An arginine projects from a helix of this target, a DUF7662 domain-containing protein from an unclassified Paenibacillus. Its long, positively charged side chain borders a patch of leucine and valine, with glutamates on a second helix and a polar loop nearby. The binder is a nanobody. All structures here are computed, and each effect on binding is a prediction from the modelled interface, not a measurement.

Target sequence: MFKFENISRVLQLTDNNQATLKIEHLNELVKEIDPDGFPNSAYDKSWRTWWSNNKSSPKRQCHAWLSVGWQTDVSKSKQGEYITFIRE

Starting nanobody: EVQLVESGGGLVQPGGSLRLSCAASGYTSGITAMGWYRQAPGKGREFVAAIYGNIVTLYADSVKGRFTISRDNSKNTVYLQMNSLRAEDTAVYYCAADQNFRGTFDYWGQGTQVTVSS

Numbering runs sequentially along each chain, without an antibody numbering scheme. At the start, the binder's CDR2 loop lays Tyr52, Ile55, Val56 and Leu58 across the site, including the target's Val10, Leu13 and Leu29. From CDR3, Phe101 meets the target's Arg9 and Phe105 meets its Leu13, while framework Phe47 rests on the target loop at Thr14 and Asp15.

## Variant 1: G53M

With G53M, predicted affinity improves greatly over the starting design. The binder's Gly53, in CDR2, only grazes the target's Leu29, whereas methionine packs against both Leu29 and Glu32. Glycine has no side chain, so the flexible, nonpolar replacement probably covers helix surface that was going unused. The binder's Phe47 also gains a backbone hydrogen bond to the target's Asp15, while Val56 loses contact with the target's His25. This becomes the best design so far.

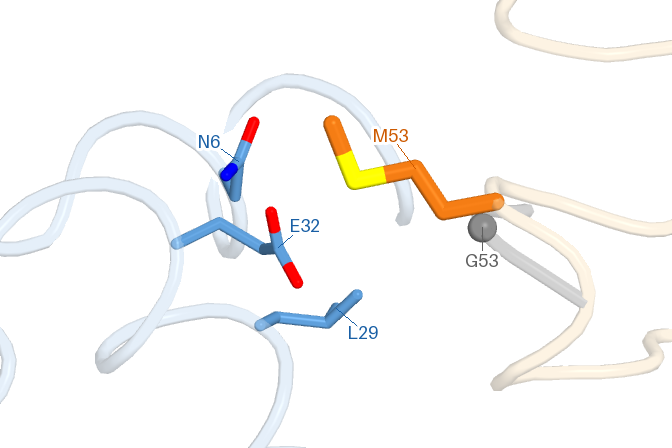
G53M near the target's Asn6, Leu29 and Glu32, with the old side chain gray, the new one orange and target residues blue. Throughout, dashed lines are the polar contacts of just the one model drawn; a bond that most other predictions lack is treated as absent in the text.

## Variant 2: L58R and Y59L

When L58R and Y59L are made together in CDR2, predicted binding drops sharply. Beforehand, the binder's Leu58 packs on the target's Val10 and Thr14, and Tyr59 makes a backbone hydrogen bond to the target's Asn16. The variant cannot be placed reliably, so its contacts are unknown. A charge beside Val10 could be costly, but the two edits cannot be separated. Neither is kept.

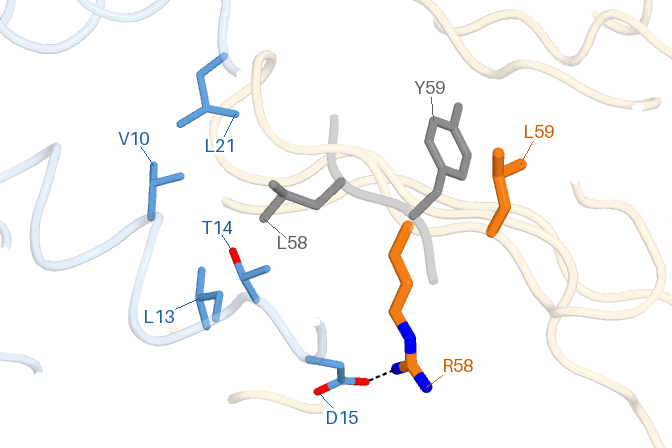
L58R and Y59L with the target's Val10, Leu13, Thr14, Asp15 and Leu21.

## Variant 3: L58M and G103N

For L58M with G103N, the predicted direction is steeply downward. Methionine preserves the nonpolar character of the binder's Leu58 but loses its branching. Asparagine adds bulk at CDR3's Gly103, which lies just within reach of the target's Arg9, Gln12 and Leu13. Again no dependable binding geometry emerges to show which edit matters, and both are dropped.

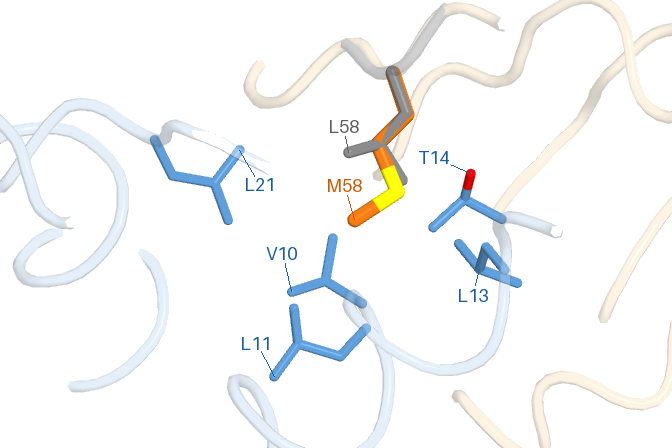
L58M, laid onto the earlier design's pose, with the target's Val10, Leu11, Leu13, Thr14 and Leu21.

## Variant 4: Y59F

Y59F leaves this binder's predicted affinity about unchanged. Phenylalanine lacks tyrosine's hydroxyl, yet the hydrogen bond to the target's Asn16 survives because the binder makes it through its backbone. The hydroxyl appears to add little. Without a gain, Tyr59 stays.

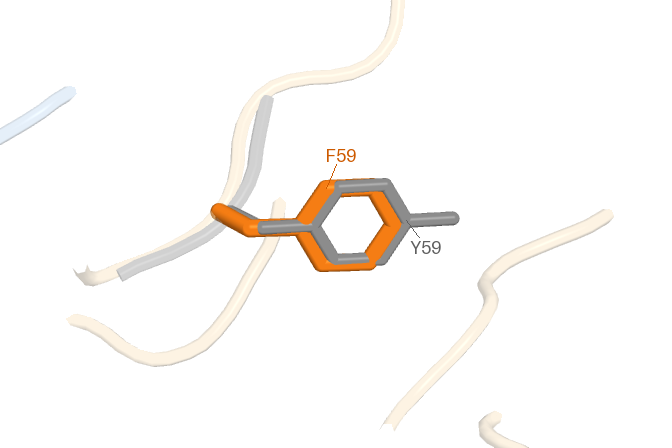
Y59F, with no target residue close enough to be drawn.

## Variant 5: A50P, Y59V and F105Y

Modelling suggests that with A50P, Y59V and F105Y the binder loses much of its affinity. In the best design so far, Ala50 brushes the target's Leu13, Phe105 packs on it, and Tyr59 bonds to the target's Asn16. The variant's position on the target is too uncertain to read. Proline restricts the backbone and might distort the base of CDR2, though nothing isolates it. The set is discarded.

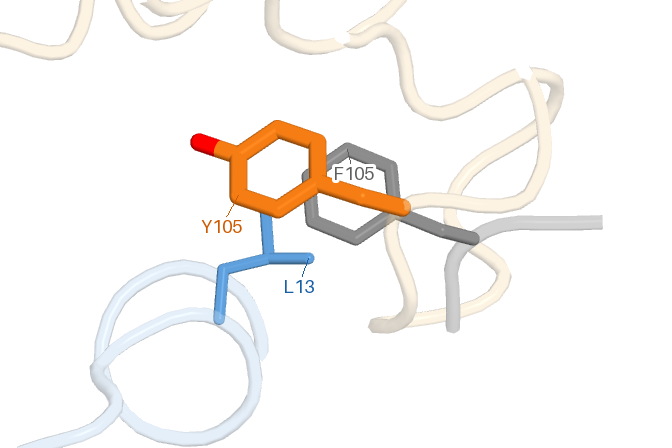
F105Y beside the target's Leu13.

## Variant 6: F101H and T104G

F101H and T104G, both in CDR3, improve predicted affinity. In the best design so far, neither Phe101 nor Thr104 holds a steady target contact. His101 now packs on the target's Arg9 and hydrogen-bonds to it, while Gly104 lightly touches the target's Gln12 and Leu13. The binder's Phe47 and Ala50 also pack on Leu13.

Neutral histidine offers arginine both a flat ring and a hydrogen-bond acceptor, and glycine may let the loop settle closer. The credit belongs to the pair, and both edits are carried forward.

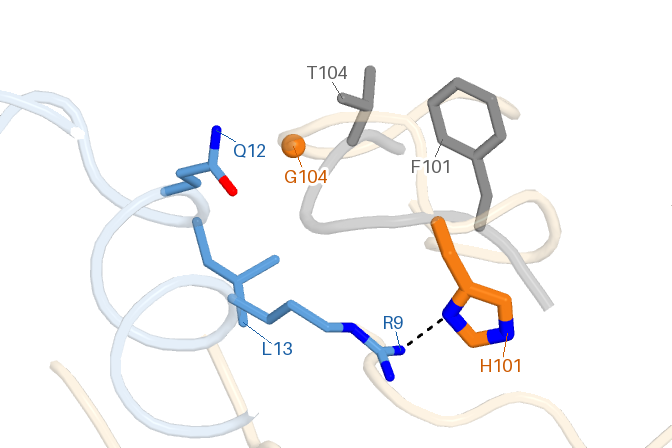
F101H and T104G with the target's Arg9, Gln12 and Leu13.

## Variant 7: T32G

With T32G in CDR1, predicted binding goes down. The binder's Thr32 only skims the target's Arg9, and glycine keeps no steady contact. Further away, Phe47 and Ala50 stop packing on the target's Leu13, and Phe47 loses its bond to the target's Asp15. A side chain here may help steady the loop, so even a lightly contacting residue can matter. Thr32 is retained.

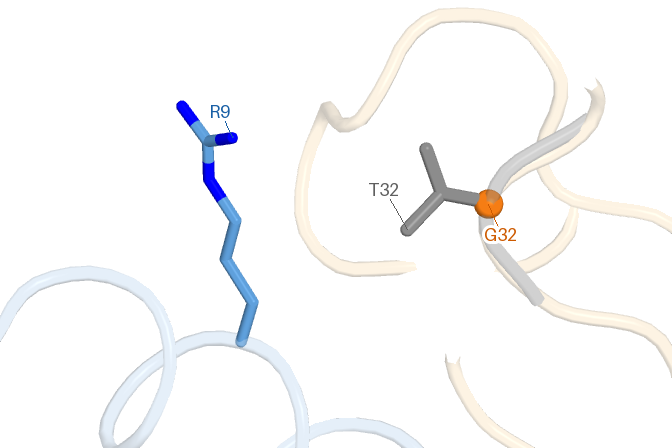
T32G beside the target's Arg9.

## Variant 8: Y59H and F105L

For Y59H with F105L, the prediction shows essentially no shift in binding. The binder's His59 preserves the backbone bond to the target's Asn16, and Leu105 packs on the target's Leu13 as phenylalanine did. Only Phe47's packing on Asn16 is lost. Covering Leu13 apparently does not require a ring at position 105. Neither edit is adopted.

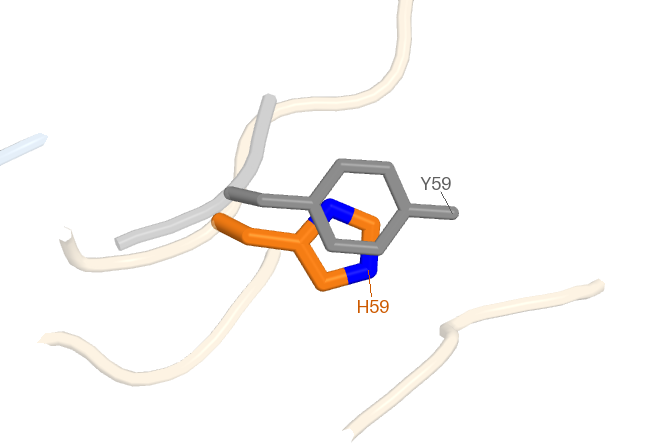
Y59H, with no target residue near enough to appear.

## Variant 9: T32V, Y52Q and G103E

Together, T32V, Y52Q and G103E lower predicted affinity greatly. The binder's Tyr52 spans the target's Asn6, Arg9, Val10, Leu13 and Leu29, hydrogen-bonding to Asn6. Glutamine reaches only the three nonpolar residues, a poor match for its amide. Val32 and Glu103 remain marginal contacts, at the target's Arg9 and Gln12 respectively. Losing the broad ring is a plausible cause, although it is not isolated. All three edits are set aside.

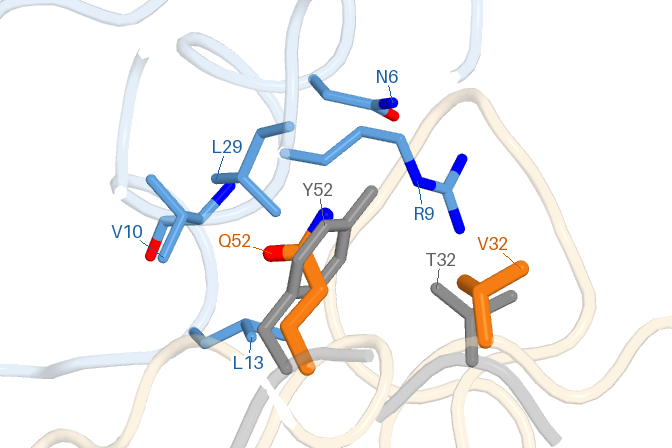
Y52Q and T32V with the target's Asn6, Arg9, Val10, Leu13 and Leu29.

## Variant 10: I55D

Upon I55D, the modelled binder loses a great deal of affinity. Its Ile55, in CDR2, packs on the target's His25, Glu28 and Leu29, while the aspartate variant has no trustworthy placement. The edit removes nonpolar surface and would bring a negative charge toward an already acidic helix, and either could explain the decline. Ile55 stays.

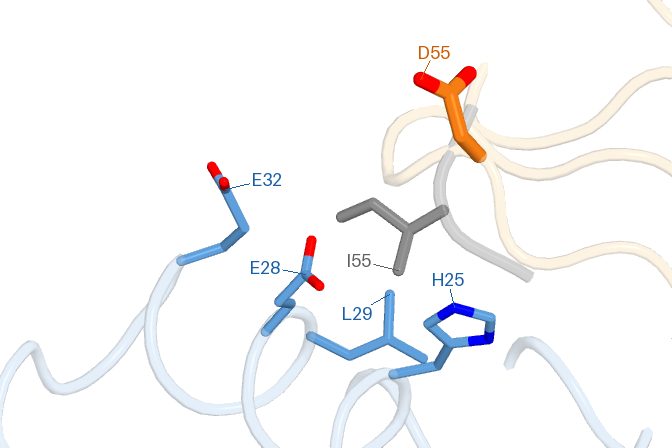
I55D, laid onto the earlier design's pose, with the target's His25, Glu28, Leu29 and Glu32.

## Variant 11: T32S, Y52F and F105Y

T32S, Y52F and F105Y bring a predicted improvement over the best design so far. The binder's Ser32 hydrogen-bonds to the target's Arg9, which threonine only skimmed. Phe52 gives up the hydrogen bond to the target's Asn6 but keeps all the ring's packing partners. Tyr105 still packs on the target's Leu13 and adds a hydrogen bond to its backbone.

The gain comes despite Phe47 and Ala50 leaving Leu13, and Phe47 losing its bond to the target's Asp15. The new hydrogen bonds may outweigh those losses, but no edit can be credited alone. All three are carried forward, including F105Y, which fared differently with other partners in variant 5.

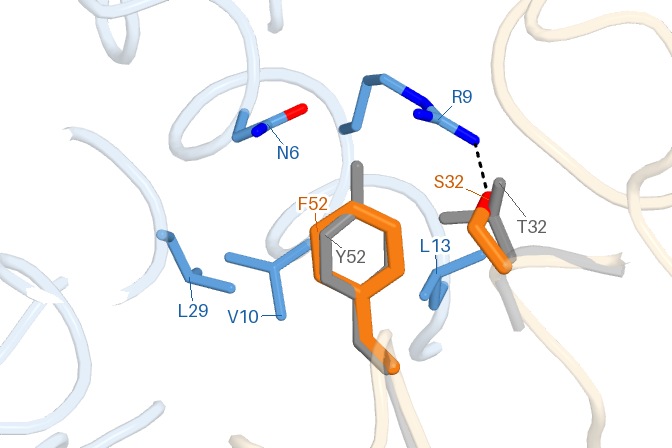
Y52F and T32S with the target's Asn6, Arg9, Val10, Leu13 and Leu29.

## Variant 12: S32E, F52H and D98P

Under S32E, F52H and D98P, predicted binding falls a long way. The binder's Glu32 turns serine's hydrogen bond with the target's Arg9 into a salt bridge. His52 bonds to the backbone of the target's Val10 and reaches Thr14, but abandons Asn6, Arg9 and Leu29. In CDR3, Pro98 grazes the target's Leu13 where aspartate grazed Arg9. The new polar contacts do not appear to compensate for the rest, and the edits are dropped.

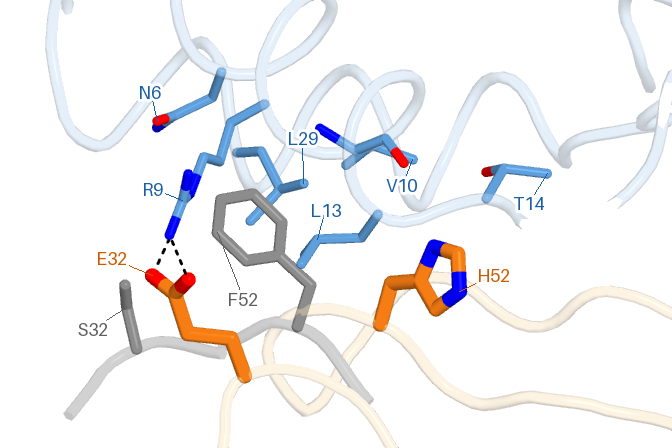
F52H and S32E with the target's Asn6, Arg9, Val10, Leu13, Thr14 and Leu29.

## Variant 13: M53R, H101F and G104R

With M53R, H101F and G104R, the computed trend in binding is downward. The binder's Arg53 forms a salt bridge with the target's Glu32, replacing methionine's packing on Asn6, Leu29 and Glu32. Phe101 keeps histidine's packing on the target's Arg9, adding a backbone bond to it and contact with Asn6. Arg104 hardly touches the target, and the binder's Ser32 loses its bond to Arg9. Exposed salt bridges compete with water and may not repay lost packing, though any of the edits could contribute. None is kept.

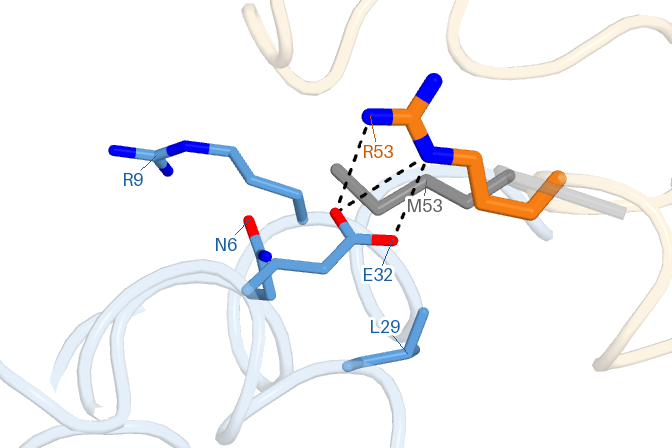
M53R with the target's Asn6, Arg9, Leu29 and Glu32.

## Variant 14: I55H and D98E

I55H with D98E sharply lowers the affinity predicted for this binder. A polar ring replaces Ile55 against the target's His25, Glu28 and Leu29, while Asp98, at the fringe of the target's Arg9, grows longer. No convincing bound arrangement results. Alongside I55D, this hints that position 55 needs nonpolar packing, although D98E may share responsibility. Both edits are discarded.

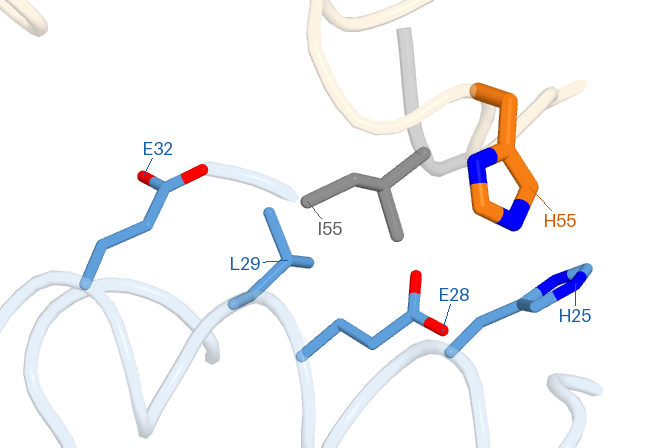
I55H with the target's His25, Glu28, Leu29 and Glu32.

## Variant 15: R102Y and G104I

Modelling suggests that R102Y and G104I cost the binder affinity. Both original CDR3 residues only brush the target's Gln12. Tyr102 gains packing on the target's Glu5 and Arg9, while Ile104 finds no steady partner. Meanwhile the binder's His101 leaves Arg9, and Tyr105 loses its bond to the backbone of the target's Leu13. The added bulk may rearrange the loop at the expense of existing contacts. The pair is not adopted.

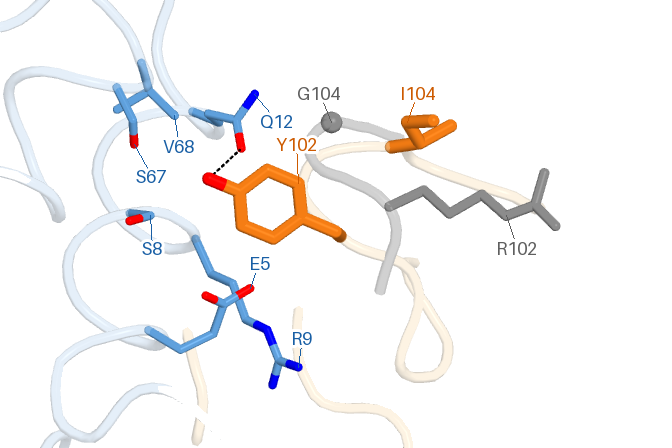
R102Y and G104I with the target's Glu5, Ser8, Arg9, Gln12, Ser67 and Val68.

## Variant 16: A33T, L58I and R102Y

A33T, L58I and R102Y produce a large predicted decline. The binder's Ala33, in CDR1, packs on the target's Leu13, but threonine makes no steady contact. Ile58 touches the target's Thr14 as leucine did, and Tyr102 holds no lasting contact this time. The binder's Ser32 and Phe47 lose contacts while Val56 and Asp61 gain some, suggesting a shifted fit whose cause is unclear. The edits are left behind.

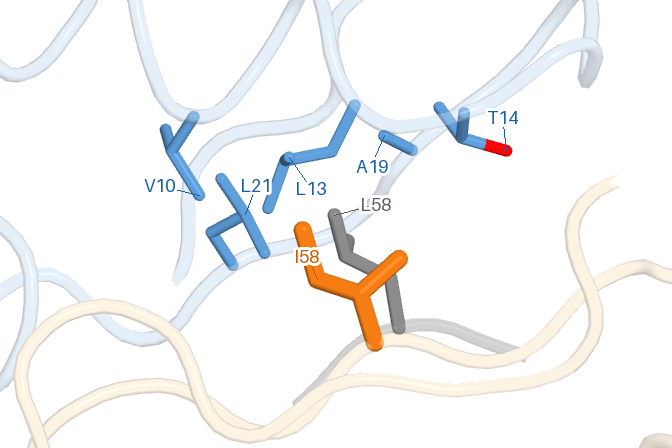
L58I with the target's Val10, Leu13, Thr14, Ala19 and Leu21.

## Variant 17: F52H

With F52H alone, predicted binding goes down steeply. Histidine keeps phenylalanine's contacts with the target's Val10, Leu13 and Leu29 but loses Asn6 and Arg9, and the binder's Met53 also leaves Asn6. The smaller, more polar ring seems to cover this patch poorly. This single edit could account for much of variant 12's decline, and it echoes the pattern with Y52Q. Phe52 stays.

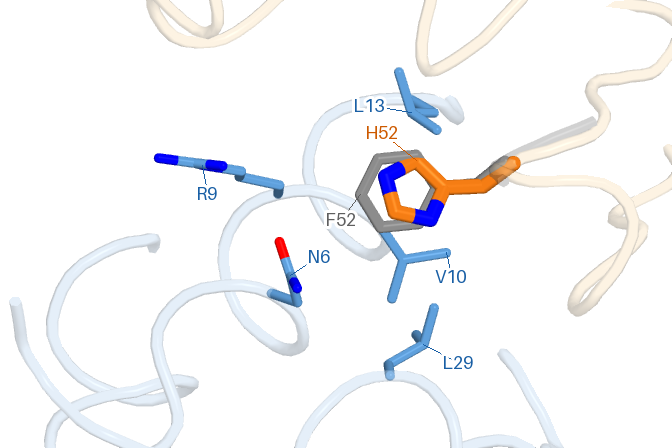
F52H with the target's Asn6, Arg9, Val10, Leu13 and Leu29.

## What the target wants

The best design overall is variant 11, carrying T32S, Y52F, G53M, F101H, T104G and F105Y. Its interface is modelled with confidence, and it is predicted to bind far better than the starting nanobody.

Final nanobody: EVQLVESGGGLVQPGGSLRLSCAASGYTSGISAMGWYRQAPGKGREFVAAIFMNIVTLYADSVKGRFTISRDNSKNTVYLQMNSLRAEDTAVYYCAADQNHRGGYDYWGQGTQVTVSS

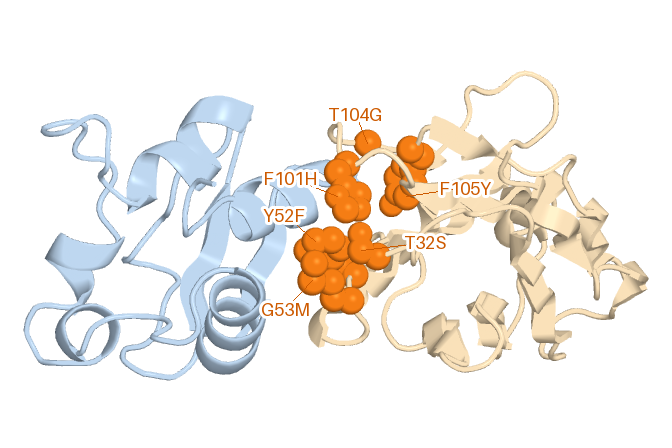
The final complex, with the target pale blue, the binder pale orange and side chains that differ from the start as orange spheres.

The predictions favor a nonpolar CDR2 across the two helices. Binder position 52 suits a broad aromatic ring, phenylalanine or tyrosine, over the target's Val10, Leu13 and Leu29. Methionine at 53 and isoleucine at 55 extend that cover around Leu29, and these three positions have the clearest support from single edits. Val56 and Leu58 complete the surface. Along the target's loop, the binder's Phe47 supplies packing, while position 59 bonds through its backbone and tolerates other rings.

Around the target's Arg9, the favored design has a small hydroxyl side chain at binder position 32 and histidine at 101. Against the target's Leu13 it places alanine at 33 and tyrosine at 105, with glycine next door at 104. These preferences are less certain because they come from combined edits.

The predictions argue against polar replacements at binder positions 52 and 55, glycine at 32 and, more tentatively, bulk at 104 or changes at 58. They also discourage trading nonpolar packing for a salt bridge to the target's Arg9 or Glu32.